# Recognition of an Arthrobacter STAS/SEC14 domain-containing protein by a designed minibinder

The target is a STAS/SEC14 domain-containing protein from Arthrobacter.

Target sequence: MDGQPQVTDVEAFTAGMRGSILWVKWSSSATVSEDMAVALIERADQICPNLCPPMLVELNGMVSLARGALHYFATGLNIAALALVGPSAVDRTLSQYFRQVHEPPFPTRHFEDHDEARAWLTNHPHSA

Starting binder sequence: MKKKKKKLLKKIREELEDVIEELFFEAAKLLRIKELLSDDYPEIAKEIEKILKVITIILKFILDILAEISKEIKKEEEEE

Computed backbone of the complex, before any changes:
Amino acid sequence: MDGQPQVTDVEAFTAGMRGSILWVKWSSSATVSEDMAVALIERADQICPNLCPPMLVELNGMVSLARGALHYFATGLNIAALALVGPSAVDRTLSQYFRQVHEPPFPTRHFEDHDEARAWLTNHPHSA
Amino acid sequence: MKKKKKKLLKKIREELEDVIEELFFEAAKLLRIKELLSDDYPEIAKEIEKILKVITIILKFILDILAEISKEIKKEEEEE
Repeated sequence: MDGQPQVTDVEAFTAGMRGSILWVKWSSSATVSEDMAVALIERADQICPNLCPPMLVELNGMVSLARGALHYFATGLNIAALALVGPSAVDRTLSQYFRQVHEPPFPTRHFEDHDEARAWLTNHPHSA
Repeated sequence: MKKKKKKLLKKIREELEDVIEELFFEAAKLLRIKELLSDDYPEIAKEIEKILKVITIILKFILDILAEISKEIKKEEEEE
């Protein structure tokens, strides 16, 4: 471990389509900066140009957030609905904070179970 | 007087939002610490989990306060 290699080559998140759902996974204990929020928004637009897919985000246990990152998500994501998947009560509180303070224009809901999240996104009344 | 009150409420809202963001950051660190301890030191990991539960309660109280402050700010802006 002699070099101080930065782990910048490790993705903070991965994103891709799984069926009709845009699936995003954040790294464990990731810090979601404004730069990372912009990167995710741009990646989503690249994956789903001219589409408004439902989106599932795996929080991988915990997410910390820089000021303003949630504002970018609320104003910049072109999605039909957002499911946040995370096992902790802190993850649920993050979902509440996002809805309450940033007021995204899409339905947002927290789940502990991937299958429940996927079912909600599939059955959600959105035109896409 | 009303102008000063509204300005104070907006400042308090910003301060509380900063507190929430900092608490989320610290909770992420604690979750990582708990994960690292879970196999070899499960009793210590349980103590970390207790701290995380307290942080969650604090976050919920602050969210309730933010909701009240936001309602008061809207009321001040909408008064004729």

Every structure and every outcome described here is computed, and no experiment has yet tested any of them.

## 1. L63S

It is L63S that is being evaluated, and the resulting binder is predicted to be as tight a binder of the target as the parent sequence, here the starting design. Position 63 lies on the binder's second helix. In the parent sequence, L63 rests against the target's Q96, Y97 and Q100, and its backbone hydrogen-bonds to Q100. The much smaller S63 touches only Y97 but keeps a hydrogen bond to Q100. Around it, binder L66 gains contact with Y97 and binder K74 forms a salt bridge with the target's E103, while E21 loses its hydrogen bond to Y97 and L59 its packing on T93. These gains and losses plausibly offset one another. The mutation is not carried forward.

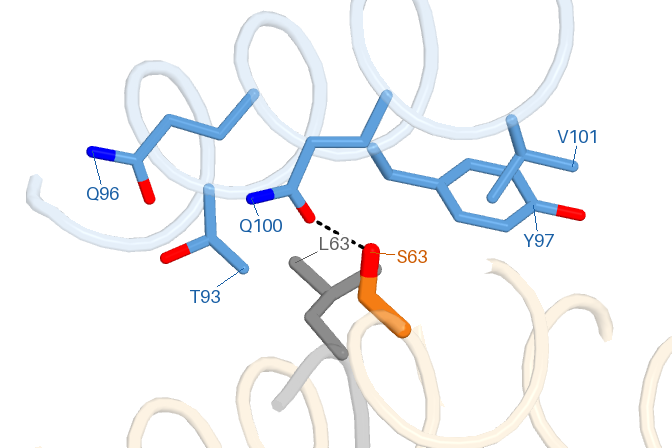
L63S beside the target's T93, Q96, Y97, Q100 and V101, with the old side chain in gray, the new one in orange and the target's residues in blue. Dashes in these pictures mark polar contacts in a single prediction; the text follows the consensus of the predictions, so the two can differ.

## 2. F24W, A27L and L63K

With F24W, A27L and L63K together, the binder is predicted to hold the target less firmly than the starting design. In that parent sequence, F24 on the first helix packs against the target's V90, T93, L94 and Y97, and its neighbor A27 lies on V90. L63 covers Q96, Y97 and Q100 from the second helix. The model finds no reliable placement for the variant, so its new contacts cannot be read. Added bulk at 24 and 27 may crowd a surface that is already well filled, but with three mutations made at once, none can be singled out. The starting design remains the parent sequence.

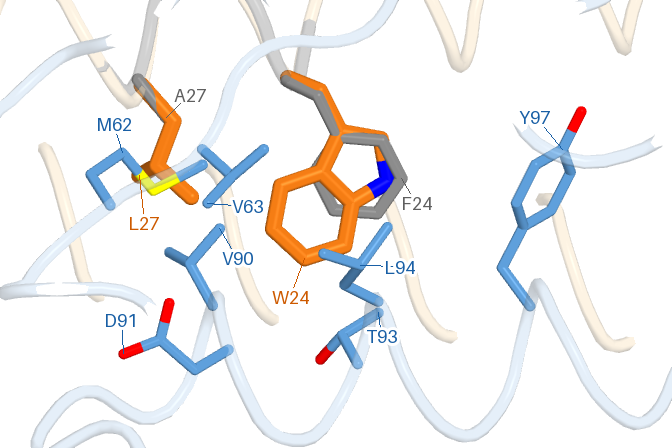
F24W and A27L near the target's M62, V63, V90, D91, T93, L94 and Y97, with the variant laid onto the earlier design's pose.

## 3. L63I

Against the parent sequence, still the starting design, the L63I variant is predicted to win on affinity. I63 packs on the same three target residues as L63 did, Q96, Y97 and Q100, although the backbone hydrogen bond to Q100 is no longer seen. Elsewhere, binder D18 now packs on the target's R67, and binder L66 reaches both Y97 and V101. Leucine and isoleucine are equally nonpolar and alike in size, so the benefit probably comes from the change in side-chain shape and the neighboring contacts that accompany it. I63 is carried forward.

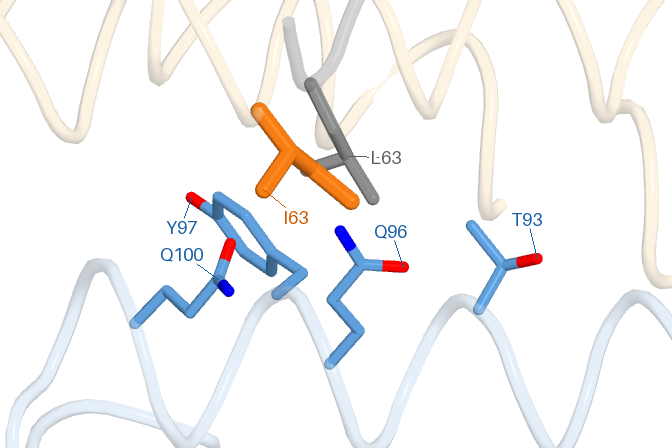
L63I facing the target's T93, Q96, Y97 and Q100.

## 4. I20H

After I20H, the binder is expected to show a large loss in affinity relative to the parent sequence, which now carries I63. Position 20 is on the first helix, where I20 packs on the aromatic ring of the target's Y97. The variant has no dependable modeled pose, so what H20 would touch is unknown. A likely reason is polarity: histidine replaces a greasy side chain with one that is costlier to bury against Y97. I20 is retained.

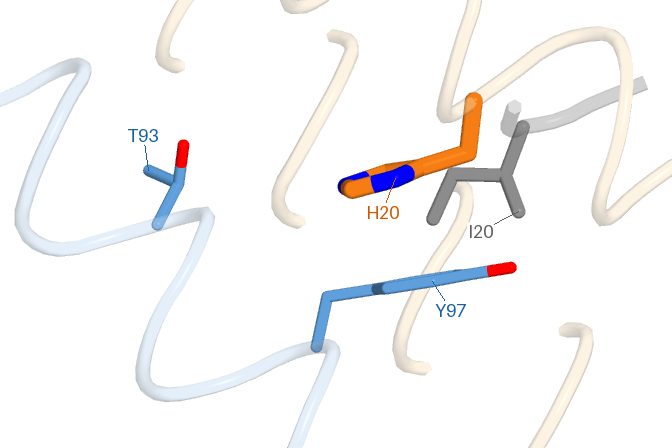
I20H near the target's T93 and Y97.

## 5. I20L, D64Q and K74R

When I20L, D64Q and K74R are modeled together, the complex with the target is predicted to be essentially unaffected. L20 packs on the target's Y97 just as I20 does. On the second helix, D64 has only a slight contact with Q100, and Q64 has no steady one. R74 keeps the salt bridge that K74 makes with the target's E103, as expected when one positive side chain replaces another. Two neighboring contacts disappear: D18 with R67, and L66 with Y97. The three mutations are judged only as a set, and the parent sequence stays unchanged.

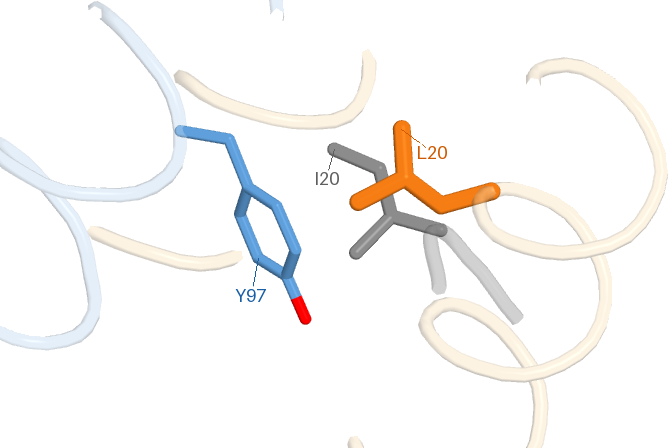
I20L against the target's Y97.

## 6. L59Y

It is L59Y that is being evaluated, and the resulting binder is predicted to be a far looser binder of the target than the parent sequence. L59, on the second helix, packs on the target's T93. With tyrosine there, the model yields no trustworthy arrangement of the complex. Tyrosine is both larger and more polar than leucine, and its size may be too much for this position. L59 is retained.

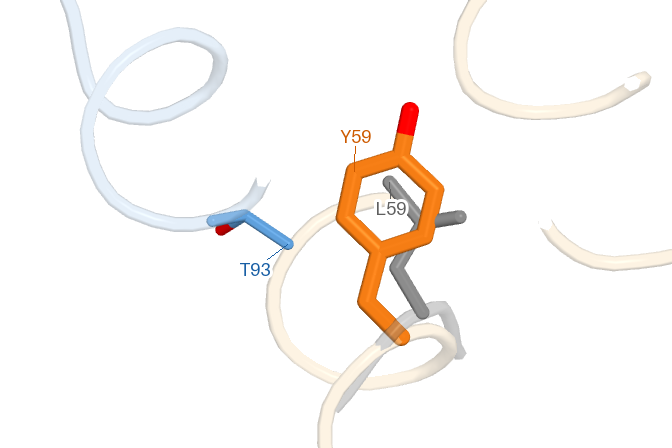
L59Y beside the target's T93.

## 7. E17T

With E17T, the binder is predicted to hold the target more firmly than the parent sequence. E17, on the first helix, only grazes the target's Y97 and V101. T17 does even less, keeping a slight touch on Y97, and binder L66 loses its packing on Y97. The contacts therefore do not account for the gain. One possible reason is that threonine removes a negative charge from beside two residues that offer it no opposite charge. T17 is carried forward.

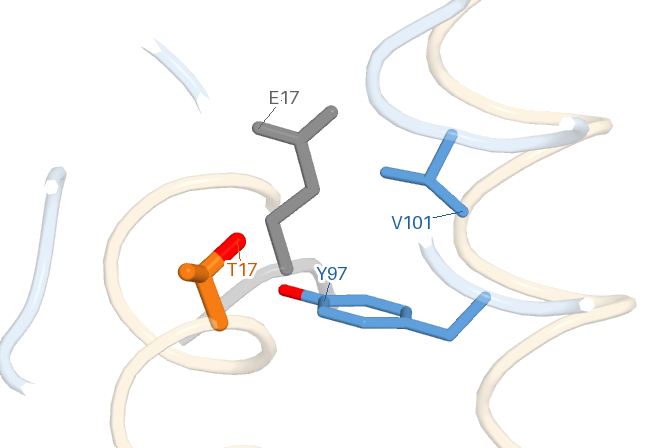
E17T near the target's Y97 and V101.

## 8. E21Q, R32K and I57S

Against the parent sequence, now with T17 and I63, the variant combining E21Q, R32K and I57S is predicted to win on affinity. E21, on the first helix, packs on the target's R67 and Y97 and hydrogen-bonds to Y97. Q21 keeps the hydrogen bond to Y97 and the packing on R67, and its side chain adds a hydrogen bond to the backbone of R67. At position 32 a slight contact with S28 and M62 disappears, and position 57 has no steady contact before or after. The visible gain is at Q21, whose uncharged amide can both donate and accept hydrogen bonds, but the trial does not isolate it. All three mutations are carried forward.

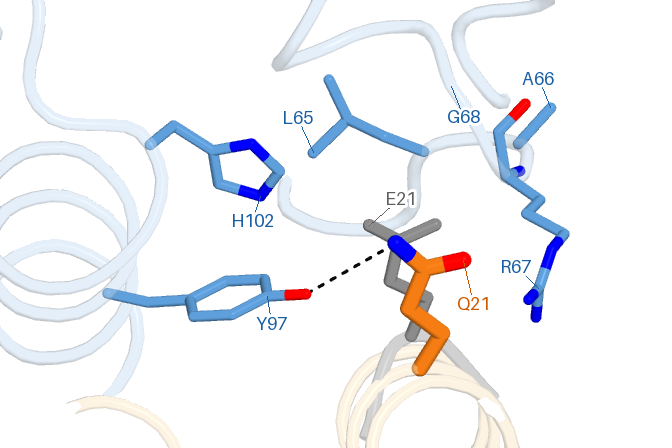
E21Q among the target's L65, A66, R67, G68, Y97 and H102.

## 9. A67V

After A67V, the binder is expected to show a gain in affinity over the parent sequence. A67, on the second helix, barely reaches the target's Q100 and V101. V67 packs properly on Q100. Meanwhile, binder Q21 gains packing on Y97 and a side-chain hydrogen bond to the backbone of A66, while T56 loses its contact with A89. The extra nonpolar bulk of valine probably fills space that alanine leaves open. V67 is carried forward.

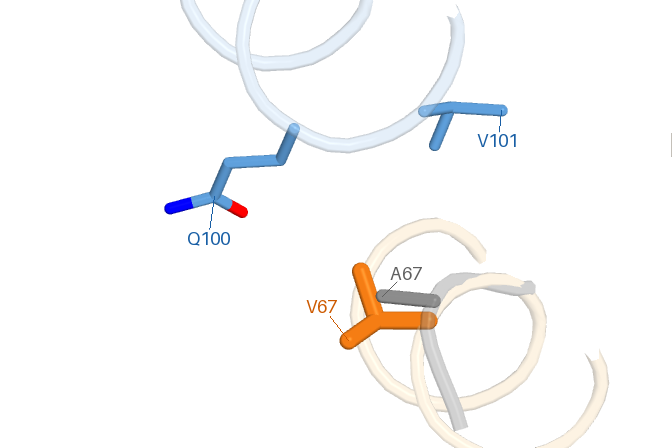
A67V facing the target's Q100 and V101.

## 10. E14N, S70N and K74R

When E14N, S70N and K74R are modeled together, the complex with the target is predicted to be stabilized relative to the parent sequence. N14, on the first helix, lightly touches the target's R67, where E14 had no steady contact. On the second helix, S70 makes no steady contact, whereas the side chain of N70 hydrogen-bonds to the backbone of V101. R74 preserves the salt bridge with E103. The new hydrogen bond is the clearest change and may contribute, though the mutations are not separated here. All three are carried forward.

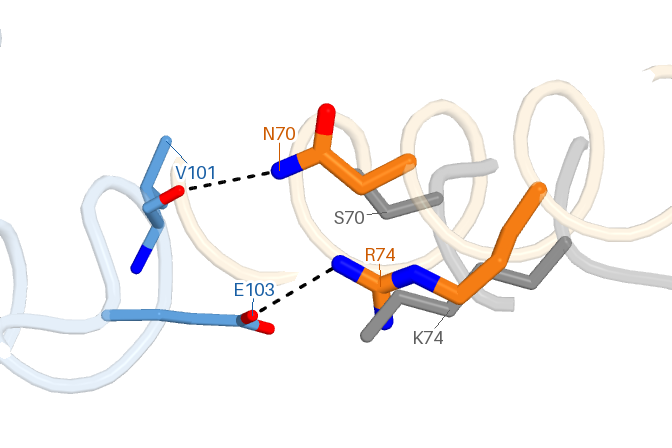
K74R and S70N near the target's V101 and E103.

## 11. I20M, A28L and R74Q

It is the set I20M, A28L and R74Q that is being evaluated, and the resulting binder is predicted to be a far looser binder of the target than the parent sequence. M20 still packs on the target's Y97. L28 packs on L65, where A28 only brushed G61 and M62. Q74 has no steady contact, so the salt bridge with E103 is gone. The whole pose shifts: binder F25 and L31 find new partners, but D18 loses its salt bridge with R67, and Q21 loses its hydrogen bonds to the backbone of L65 and A66. The loss of two charge pairs is a plausible cause, but the share of each mutation is unknown. None is kept.

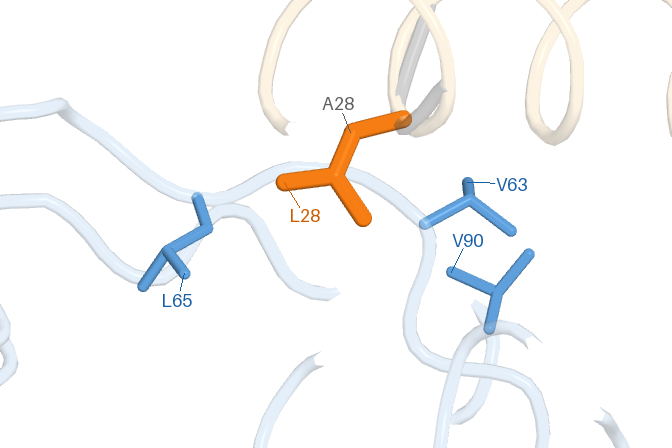
A28L near the target's V63, L65 and V90, with the old binder laid onto the new pose.

## 12. A28Y

With A28Y, the binder is predicted to hold the target more firmly than the parent sequence. On the first helix, A28 barely meets the target's G61 and M62. Y28 packs on both, extends to V90, D91 and L94, and hydrogen-bonds to D91. The large aromatic ring likely covers a surface that alanine is too small to reach. Y28 is carried forward.

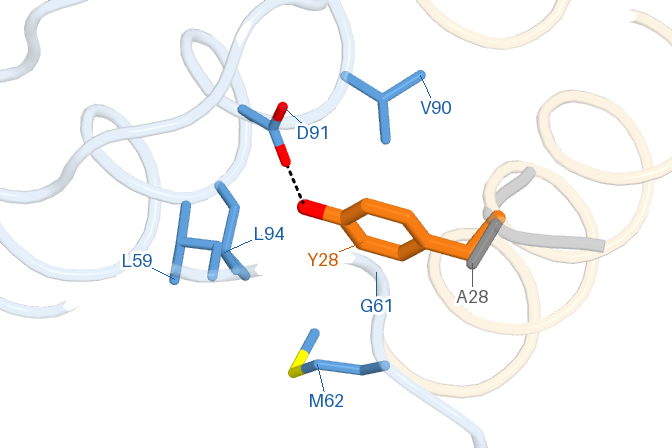
A28Y among the target's L59, G61, M62, V90, D91 and L94.

## 13. K60E

Against the parent sequence, now with Y28, the K60E variant is predicted to tie on affinity. K60, on the second helix, lightly touches the target's T93 and Q96, and E60 does the same. Neither target residue is charged, which may be why reversing the charge matters so little. K60 is retained.

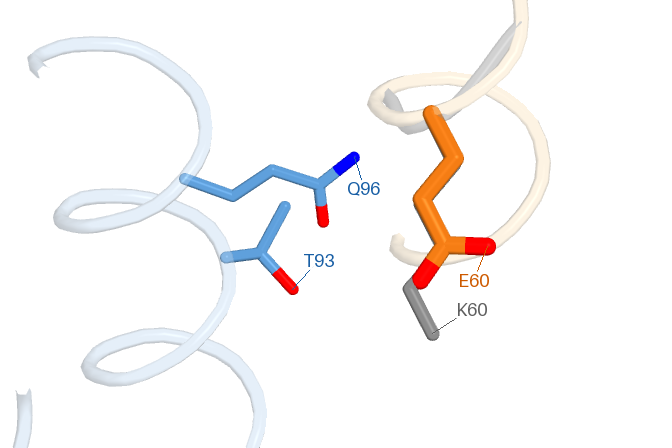
K60E beside the target's T93 and Q96.

## 14. N70L

After N70L, the binder is expected to show a loss in affinity relative to the parent sequence. The side chain of N70 hydrogen-bonds to the backbone of the target's V101. L70 packs on V101 instead, but cannot make that bond. Binder T56 gains contacts with A89 and V90, while Q21 loses its packing on L65 and Y97 and its hydrogen bond to Y97. The lost polar contacts probably outweigh the added nonpolar ones. N70 is retained.

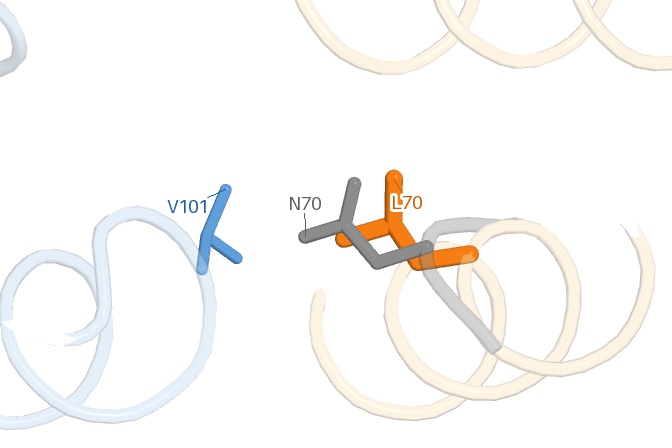
N70L against the target's V101.

## 15. Y28F

When Y28F is modeled, the complex with the target is predicted to be essentially unaffected. F28 packs on the same target residues as Y28, namely G61, M62, V90, D91 and L94, and only the hydrogen bond to D91 is lost. This suggests that the aromatic ring does most of the work here and the hydroxyl adds little. Y28 is retained.

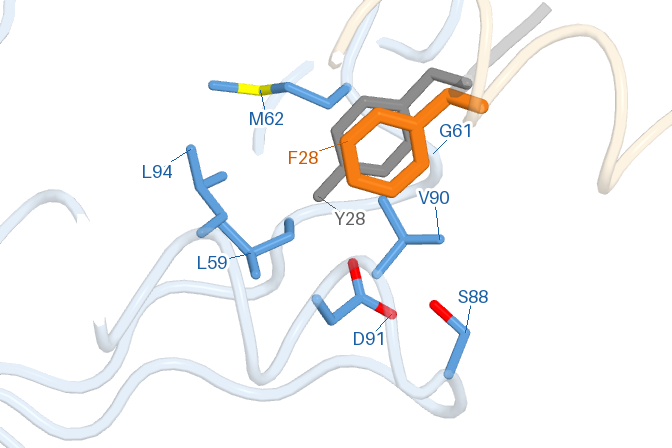
Y28F among the target's L59, G61, M62, S88, V90, D91 and L94.

## 16. F25Q

It is F25Q that is being evaluated, and the resulting binder is predicted to be as tight a binder of the target as the parent sequence. F25, on the first helix, packs on the target's V63 and S64, and Q25 packs on the same pair. This loop surface, part nonpolar and part polar, apparently accepts either side chain. F25 is retained.

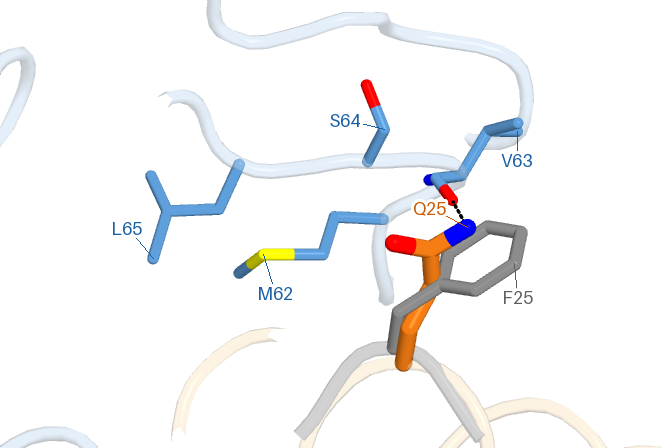
F25Q near the target's M62, V63, S64 and L65.

The best design overall is therefore the parent sequence of this last trial, the one that first gained Y28. It is predicted to bind far more tightly than the starting design.

Final binder sequence: MKKKKKKLLKKIRNELTDVIQELFFEAYKLLKIKELLSDDYPEIAKEIEKILKVITSILKFIIDILVEINKEIRKEEEEE

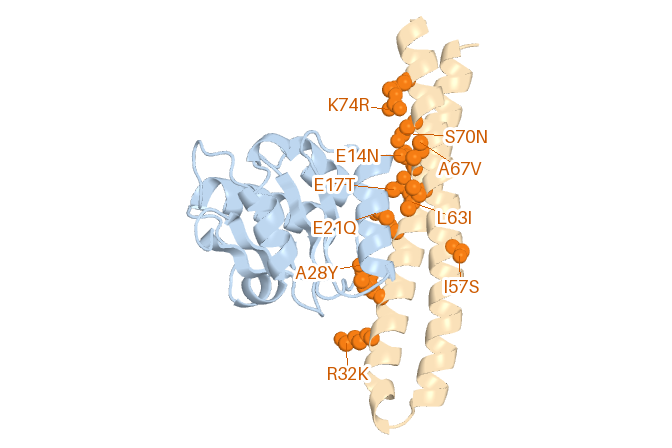
The whole final complex, with the target in pale blue, the binder in pale orange and the side chains that differ from the start shown as orange spheres.

## What this target wants from a binder

The predictions favor a nonpolar core facing the target's helical surface around V90, T93, L94 and Y97. Binder position 20 needs a nonpolar side chain against Y97: histidine is strongly disfavored, while leucine is tolerated within a set of mutations. Position 59 favors leucine over tyrosine. F24 is best kept, though the evidence against tryptophan comes only from a combined trial.

Position 28 favors a large aromatic side chain, and tyrosine and phenylalanine serve equally well. Position 63 favors isoleucine, with leucine and serine level behind it. Position 67 favors valine over alanine, for contact with Q100.

Polar groups pay where they have a definite partner. Asparagine at 70 can reach the backbone of V101, and leucine there is predicted to be worse. Glutamine at 21 makes several hydrogen bonds, but its benefit is not isolated. A positive side chain at 74 can pair with E103, and D18 can pair with R67; losing both pairs accompanies a large predicted loss, in a trial where other things change too.

At position 17, threonine is favored over glutamate. Positions 25 and 60 are permissive in the changes tried, so they offer room to adjust other properties of the binder. What the predictions advise against is a polar ring at 20, extra bulk at 59, and trading the hydrogen bond at 70 for nonpolar contact.